Client: Which surface does this minibinder cover on its target, a blue (type 1) copper domain-containing protein from Betaproteobacteria?

Target sequence: MKYQRPLLLTLLLPAAAMAQMQGMDMPEQFAFGQPAEESAATRTIHVEATDTMRLKFDSMSIRRGDVVKFVVRNSGQAPHEFAIGDESFRKEHLLEMRKQMAGMEHQDVNVLSLKGGETKTIVWRFDPVKSKSVLFACYVPGHFEAGMYHRHVMLKQALPN

Starting binder: MKGMTPLERARYFLEQVELFLRLARAAGADIPDPEAMERGVEVALAYNEEAIREALREAGDPESEILDEFPRVVEAY

The two are predicted to dock like this:
Amino acid sequence: MKYQRPLLLTLLLPAAAMAQMQGMDMPEQFAFGQPAEESAATRTIHVEATDTMRLKFDSMSIRRGDVVKFVVRNSGQAPHEFAIGDESFRKEHLLEMRKQMAGMEHQDVNVLSLKGGETKTIVWRFDPVKSKSVLFACYVPGHFEAGMYHRHVMLKQALPN
Amino acid sequence: MKGMTPLERARYFLEQVELFLRLARAAGADIPDPEAMERGVEVALAYNEEAIREALREAGDPESEILDEFPRVVEAY
Repeated sequence: MKYQRPLLLTLLLPAAAMAQMQGMDMPEQFAFGQPAEESAATRTIHVEATDTMRLKFDSMSIRRGDVVKFVVRNSGQAPHEFAIGDESFRKEHLLEMRKQMAGMEHQDVNVLSLKGGETKTIVWRFDPVKSKSVLFACYVPGHFEAGMYHRHVMLKQALPN
Repeated sequence: MKGMTPLERARYFLEQVELFLRLARAAGADIPDPEAMERGVEVALAYNEEAIREALREAGDPESEILDEFPRVVEAY
């Protein structure tokens, strides 16, 4: 009698696999687009981060709906960031940096951190874009204020209707 | 900063200030916007001084000699 009931408990264990779906199917959503797979990229843009506090783009031809692979090289000695965001993200990120002073780590899917000499990539889909402008910036303390940003206005869509 | 003790983080933040000031001075006439760079220096100084103080507080050494090094780095700039 007792050993005949364990099979019902075993059948209930597969239903617990549904819990693995709760976090993995919820992509991060931003007002300035979303992460994308490299295979979806239709454009590659090279970006140089410099110790003169500049982000140098080889093209700014970015439209709503584009999927861009950014290849970002830190050509300097200082650490730099390449963040894809907007003004609201910038304000929230400054608050998060105060938590990082206490040694709490925070990783953002829209931010590359680059040591001197590093090259990293980030693939971004500019859809949906609700923000009036997309802000590309370095948020290492002082670098934005020194001019290490580029504000891009998305006036046209890749597939206009 | 991953894996750093609080004292190691305080030294790291001091080194970040020193690096930024050195790069700003070395750029000299190649600085595209000198007024923006000065604003950047002010922000970096304020952030890293606060970060040093917080790390030293966490270490239980709020009067560390590391904190005395900060004004010397700024004065050398």

Consultant: It covers a patch around the target's M53, P79 and P141 to A146, plus the helix bearing M97, R98 and M101, with charged D51 and R54 alongside. The binder meets it mainly through its first two helices and the loop between them. All structures and binding outcomes here are computed, not measured.

Client: For the first step, does R9F+F13V+L23I+G40S improve complementarity with the target?

Consultant: No, predicted binding worsens sharply. In the starting design, binder R9 rests on target G103 and binder L23 on target D51, while binder F13 and G40 make glancing contact. The variant cannot be placed reliably, so no single replacement can be blamed. The starting design remains the baseline.

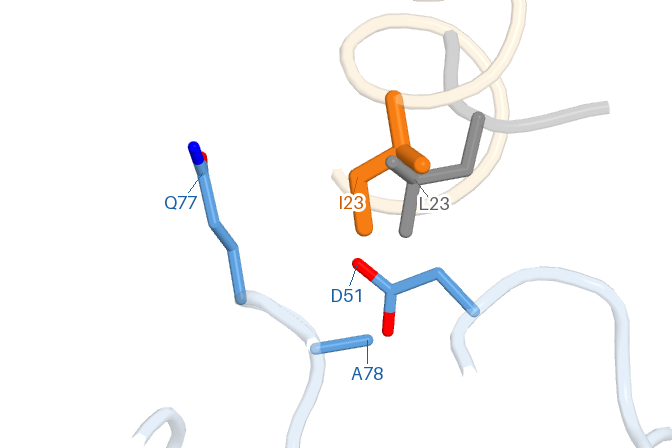
L23I near target D51, Q77 and A78, with the old side chain gray, the new one orange and target residues blue. Only one of the repeated predictions is pictured each time, with dashes for its possible hydrogen bonds; the text counts only contacts that most of the models share.

Client: What's the binding verdict on E54D?

Consultant: Indifferent, with no real change predicted. Binder E54, on the second helix, brushes target M101 and A102, and the shorter aspartate brushes only M101. Such light contact probably contributes little. The baseline stands.

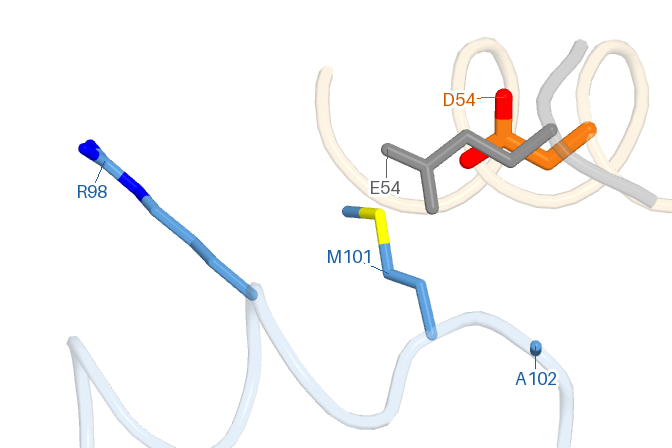
E54D beside target R98, M101 and A102.

Client: Does A51D favour or disfavour binding?

Consultant: It disfavours predicted binding. Binder A51, on the second helix, sits against target M101. Aspartate loses that contact, and binder Y47 shifts from target M101 to R98. A charged group seems a poor substitute for a methyl beside methionine, so alanine stays.

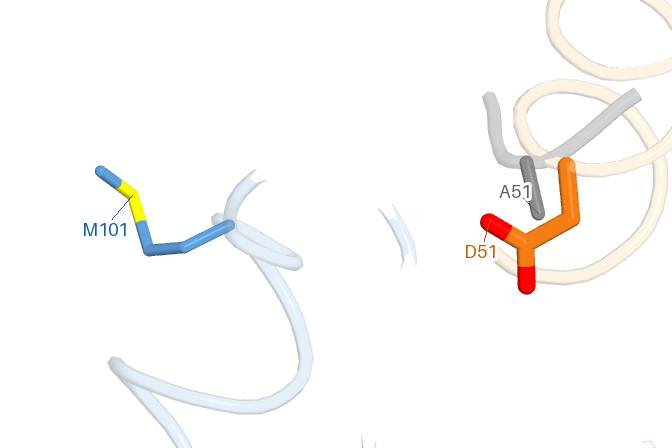
A51D beside target M101.

Client: Does F20I+D33Y+A36G+G40Y do anything to binding at all?

Consultant: Yes, it greatly weakens it in the prediction. Binder F20, on the first helix, lies against target M53, G142 and H143. Isoleucine loses that site, and the new tyrosine at binder position 40 occupies it instead. Binder P32 and M37 come away from target R54 and M53, and the salt bridge from binder E50 to target R98 breaks. Swapping rings apparently fails to preserve the surrounding fit, though the four effects cannot be separated. The set is dropped.

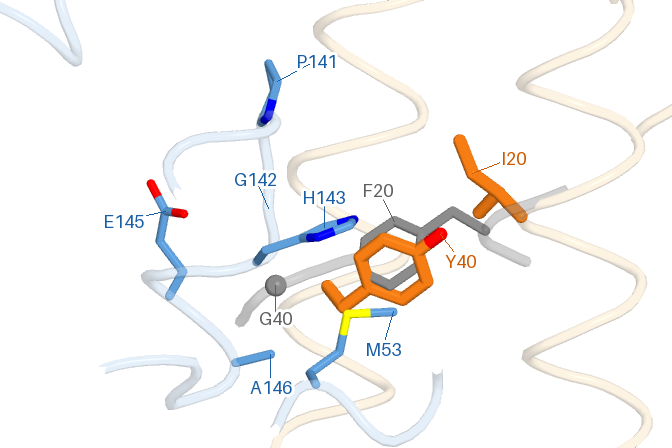
G40Y and F20I around target M53, G142, H143 and A146.

Client: Does K2R+L23H+A44I+Y47F improve the fit?

Consultant: No, modelled binding becomes much worse. Binder H23 gains a hydrogen bond to target D51, but F47 lacks the hydroxyl and loses tyrosine's bond to the target M97 backbone. Binder I44 presses against target G142, which binder F20 leaves, and binder A51 loses target M101. A branched side chain at 44 may disturb the fit, but it isn't tested alone. None is kept.

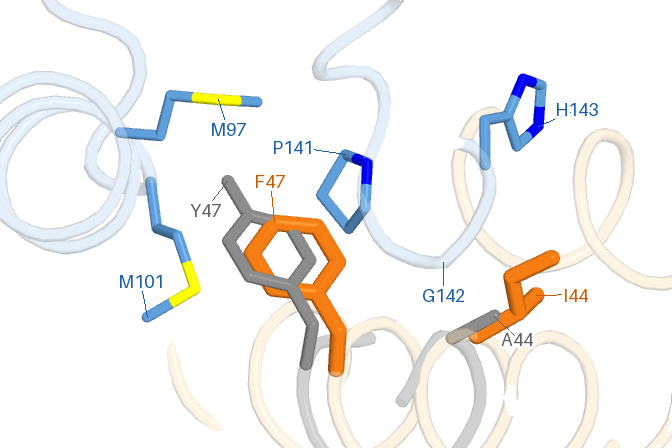
Y47F and A44I near target M97, M101, P141 and G142.

Client: What's the verdict on M1K+M37I+E50M+A51L?

Consultant: Unfavourable, with weaker binding predicted. Binder M37 spans target M53 and A146, whereas isoleucine only grazes A146. Binder M50 still touches target R98 but, being uncharged, cannot form glutamate's salt bridge. Binder L51 reaches target R98 and M101, while binder Y47 loses M101. Any of these changes could contribute, and the baseline is unchanged.

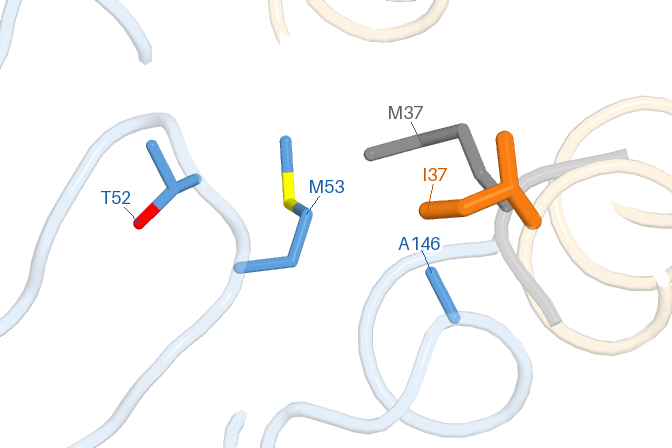
M37I near target T52, M53 and A146.

Client: Comment on whether Y47S favours or disfavours binding.

Consultant: It does neither in the prediction. Binder Y47, on the second helix, contacts target M97, M101 and P141 and hydrogen-bonds to the M97 backbone. Serine keeps only P141. Binder M1 settles against target Q100 and M101, perhaps compensating, so the tyrosine looks less essential than its contacts suggest. With no gain, it stays.

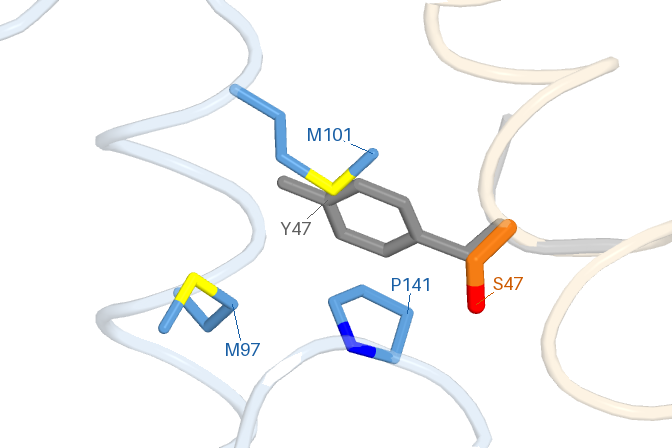
Y47S beside target M97, M101 and P141.

Client: Does A44M do anything to binding?

Consultant: Yes, it strengthens predicted binding. Both alanine and methionine at this second-helix position only skim target P141 and G142, so the contacts don't explain the gain. A flexible, nonpolar side chain may simply suit that uncharged spot. A44M joins the baseline.

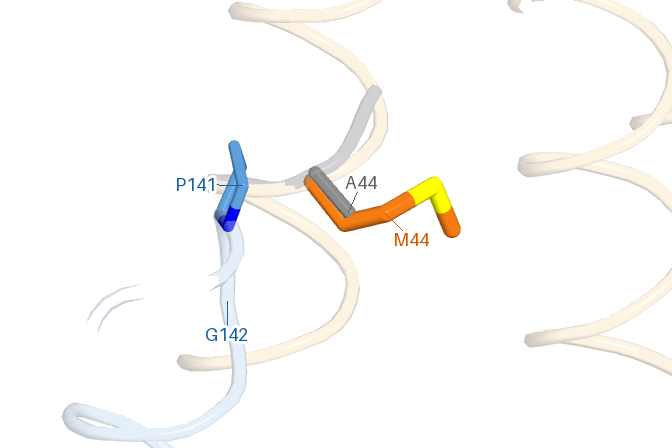
A44M beside target P141 and G142.

Client: Does L19F+L23E+D30H+A36V improve complementarity?

Consultant: No, computed binding worsens greatly. On the first helix, binder F19 retains leucine's contacts with target Q77 and A78 and adds D51. Binder L23 lies against target D51 and A78, but glutamate there loses A78 and puts a negative charge beside D51. Binder V36 still meets target A146, and binder H30 loses a faint touch on target T52. Repulsion is a plausible cause, though not isolated. The set is discarded.

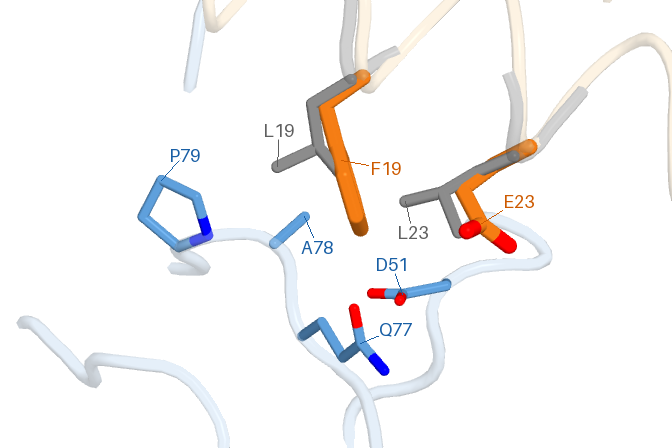
L19F and L23E near target D51, Q77, A78 and P79.

Client: What's the binding verdict on A51Q?

Consultant: Unfavourable, as predicted binding is weaker. Glutamine gives up alanine's contact with target M101 and merely brushes Q100. Binder Y47 loses its packing against target M97 and M101, and binder R9 leaves target G103. Since neutral glutamine hurts as aspartate does, size or polarity seems a likelier problem than charge alone. Alanine remains.

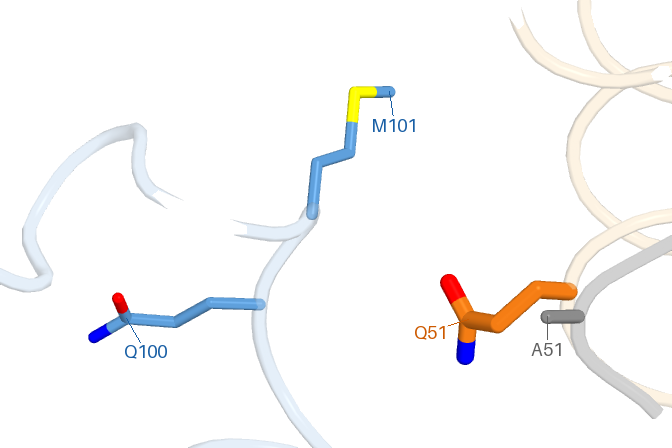
A51Q beside target Q100 and M101.

Client: Does D33A favour or disfavour binding?

Consultant: It disfavours it, according to the prediction. Binder D33, in the connecting loop, just reaches target R54, and alanine does not. Binder L23 also loses target A78, and binder M37 loses target M53. The aspartate may attract the arginine or help position the start of the second helix. It stays.

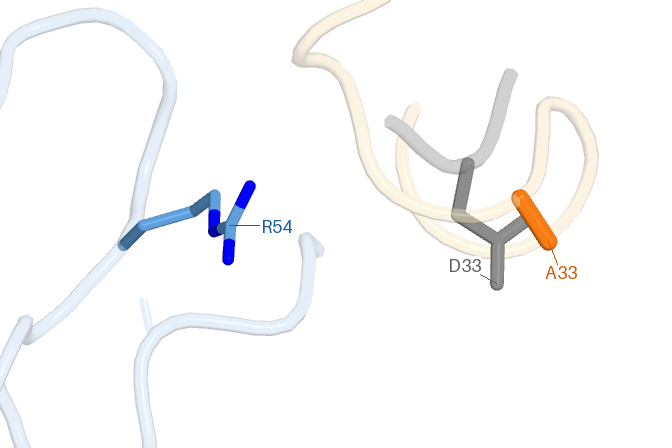
D33A near target R54.

Client: Does Y12E+M37V+R39K+Y47L affect binding at all?

Consultant: Yes, predicted binding is far weaker. In the baseline, binder M37 and Y47 are well seated, while binder Y12 and R39 graze target P79 and E145 respectively. The variant has no dependable placement. Shortening M37 could matter, as could adding charge at 12, but neither can be singled out. Nothing carries forward.

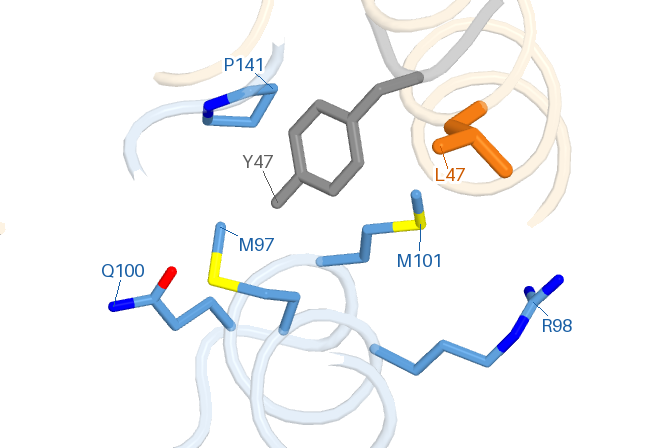
Y47L, with the variant laid onto the earlier design's pose, near target M97, M101 and P141.

Client: Does V43A+E58Q+D68P+P71A improve the fit at the interface?

Consultant: Yes, modelled binding improves. On the second helix, binder A43 keeps valine's contact with target E145 but releases G142, and neighbouring binder M44 now nestles against target P141. Binder E58 only brushes target A102, whereas glutamine, whose amide can donate a hydrogen bond, makes one to its backbone. Binder positions 68 and 71, on the third helix, have no lasting target contact before or after. The closer fit and new bond may both help, but credit belongs to the group. All four enter the baseline.

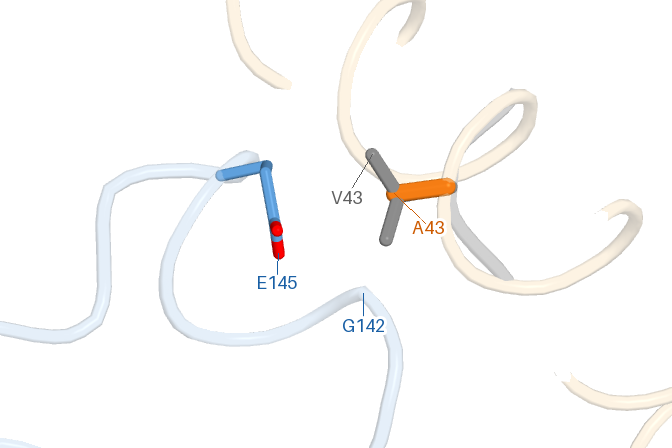
V43A beside target G142 and E145.

Client: What's the verdict on I31A?

Consultant: Indifferent, with predicted binding about the same. Neither side chain at this binder loop position engages the target. Binder L23 loses target A78 and binder M37 loses target A146, apparently at little cost. Isoleucine is retained.

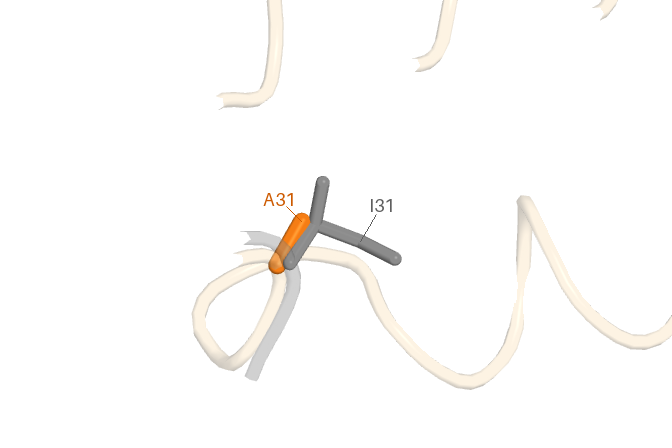
I31A, with no target residue close enough to be drawn.

Client: Comment on whether G40E favours or disfavours binding.

Consultant: It strongly disfavours predicted binding. Binder G40, on the second helix, lightly touches target G142, E145 and A146. With glutamate, the binder adopts a different pose, forming a salt bridge to target R98 but bringing the new charge close to target E145. The serine and tyrosine variants also fare badly, albeit with other replacements, so I infer there is little room for a side chain. Glycine stays.

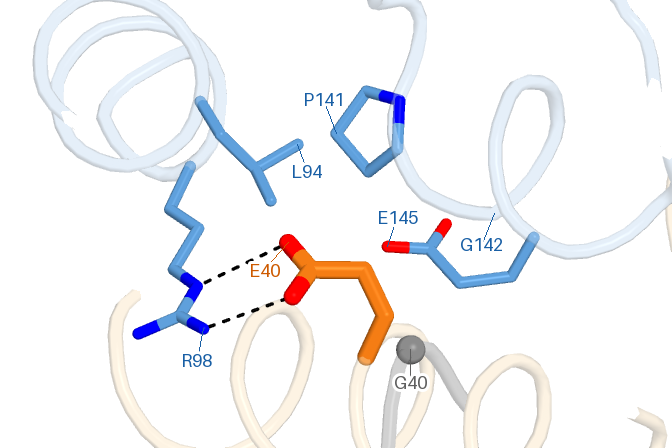
G40E, with the old binder laid onto the new pose, near target R98, P141, G142 and E145.

Client: Does R22Q do anything to binding?

Consultant: Not really, it's predicted to be neutral. Binder position 22, on the first helix, holds no consistent target contact as arginine or glutamine, so its charge seems dispensable. The baseline keeps arginine.

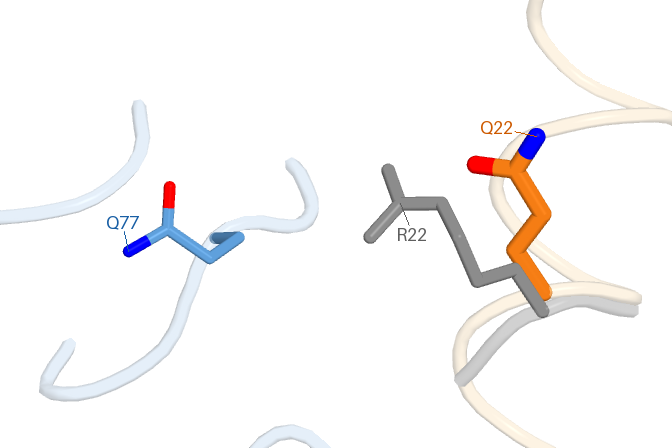
R22Q near target Q77.

Client: Does R22K improve complementarity?

Consultant: No, computed binding is essentially unchanged. Lysine preserves the charge and likewise stays off the target. Binder P32 picks up target T52 without evident benefit, and the replacement isn't adopted.

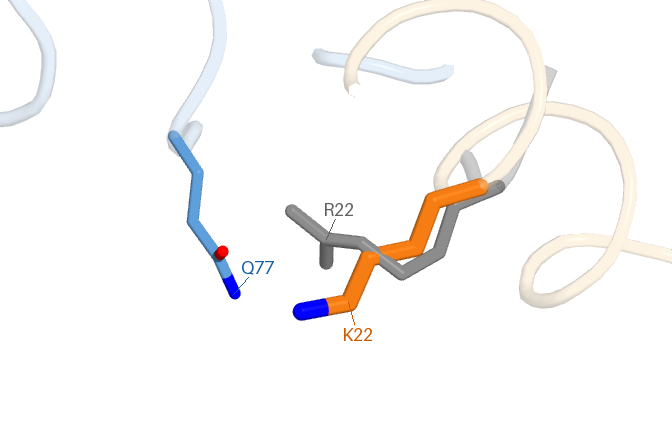
R22K near target Q77.

Client: What's the binding verdict on Y47R?

Consultant: Indifferent, with no real shift expected. Like serine, arginine keeps target P141 but loses M97 and M101. Meanwhile binder R9 hydrogen-bonds to the target M101 backbone, binder F13 leans on that methionine, and binder Q16 meets target P79. Again, other residues seem to make up the loss. Tyrosine remains.

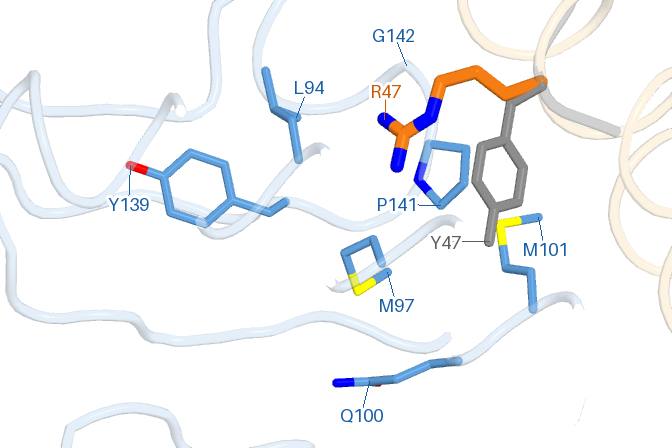
Y47R near target M97, M101 and P141.

Client: Does F20H+G40N+M44Q+N48R favour or disfavour binding?

Consultant: It heavily disfavours predicted binding. In the baseline, binder F20 covers target M53, G142 and H143, binder G40 lies close by, and binder M44 and N48 meet target P141, the latter only faintly. The variant finds no trustworthy pose. Making this region more polar while filling the space at 40 may be responsible, but the effects are entangled. The set is dropped.

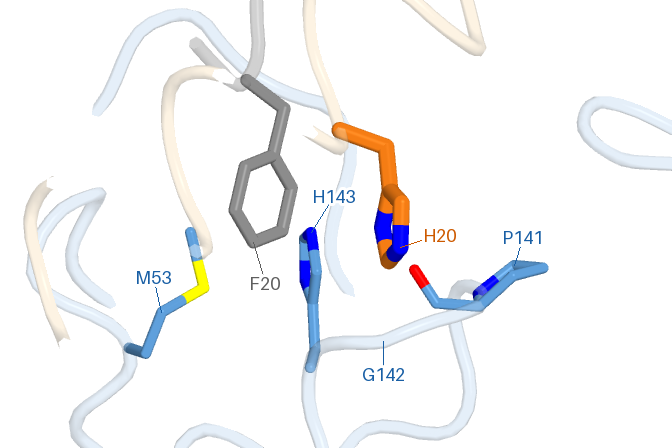
F20H near target M53, P141, G142 and H143.

Client: Which design comes out best overall?

Consultant: The one carrying V43A+A44M+E58Q+D68P+P71A. It is predicted to bind better than the start, and its interface is modelled with confidence.

Final binder: MKGMTPLERARYFLEQVELFLRLARAAGADIPDPEAMERGVEAMLAYNEEAIREALRQAGDPESEILPEFARVVEAY

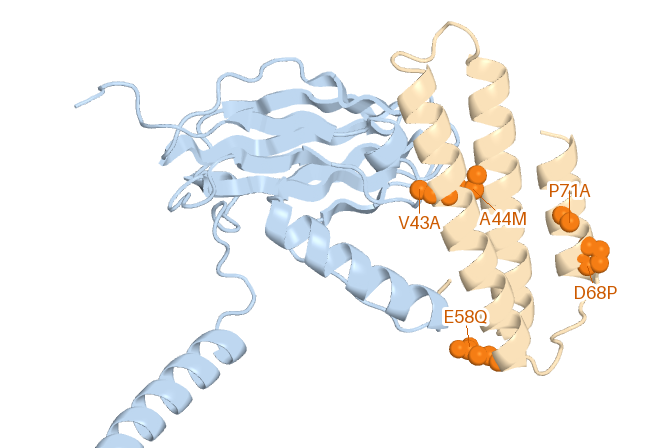
The whole final complex, with the target pale blue, the binder pale orange and side chains that differ from the start as orange spheres.

Client: So what does this target want from a binder?

Consultant: The predictions favour nonpolar cover of the target's M53 and P141 to A146 patch, supplied by binder F20, A36, M37 and M44. Of these, only methionine at 44 is supported by a lone replacement. They also favour glycine at binder position 40, small alanine at 51 against target M101, and aspartate at 33 near target R54.

Around that centre, the best model has binder L19 and L23 against target A78, binder E50 paired with target R98, and binder Q58 bonded to the target A102 backbone. Q58 and the small A43 are favoured only as part of their group. Binder Y47 makes extensive contact yet can give way to serine or arginine, and the replacements tried at 22, 31 and 54 matter little.

The predictions argue against larger polar residues at binder position 51, removing the aspartate at 33, and glutamate, probably any side chain, at 40. More tentatively, they discourage replacing binder F20, shortening binder M37, or placing an acid beside target D51.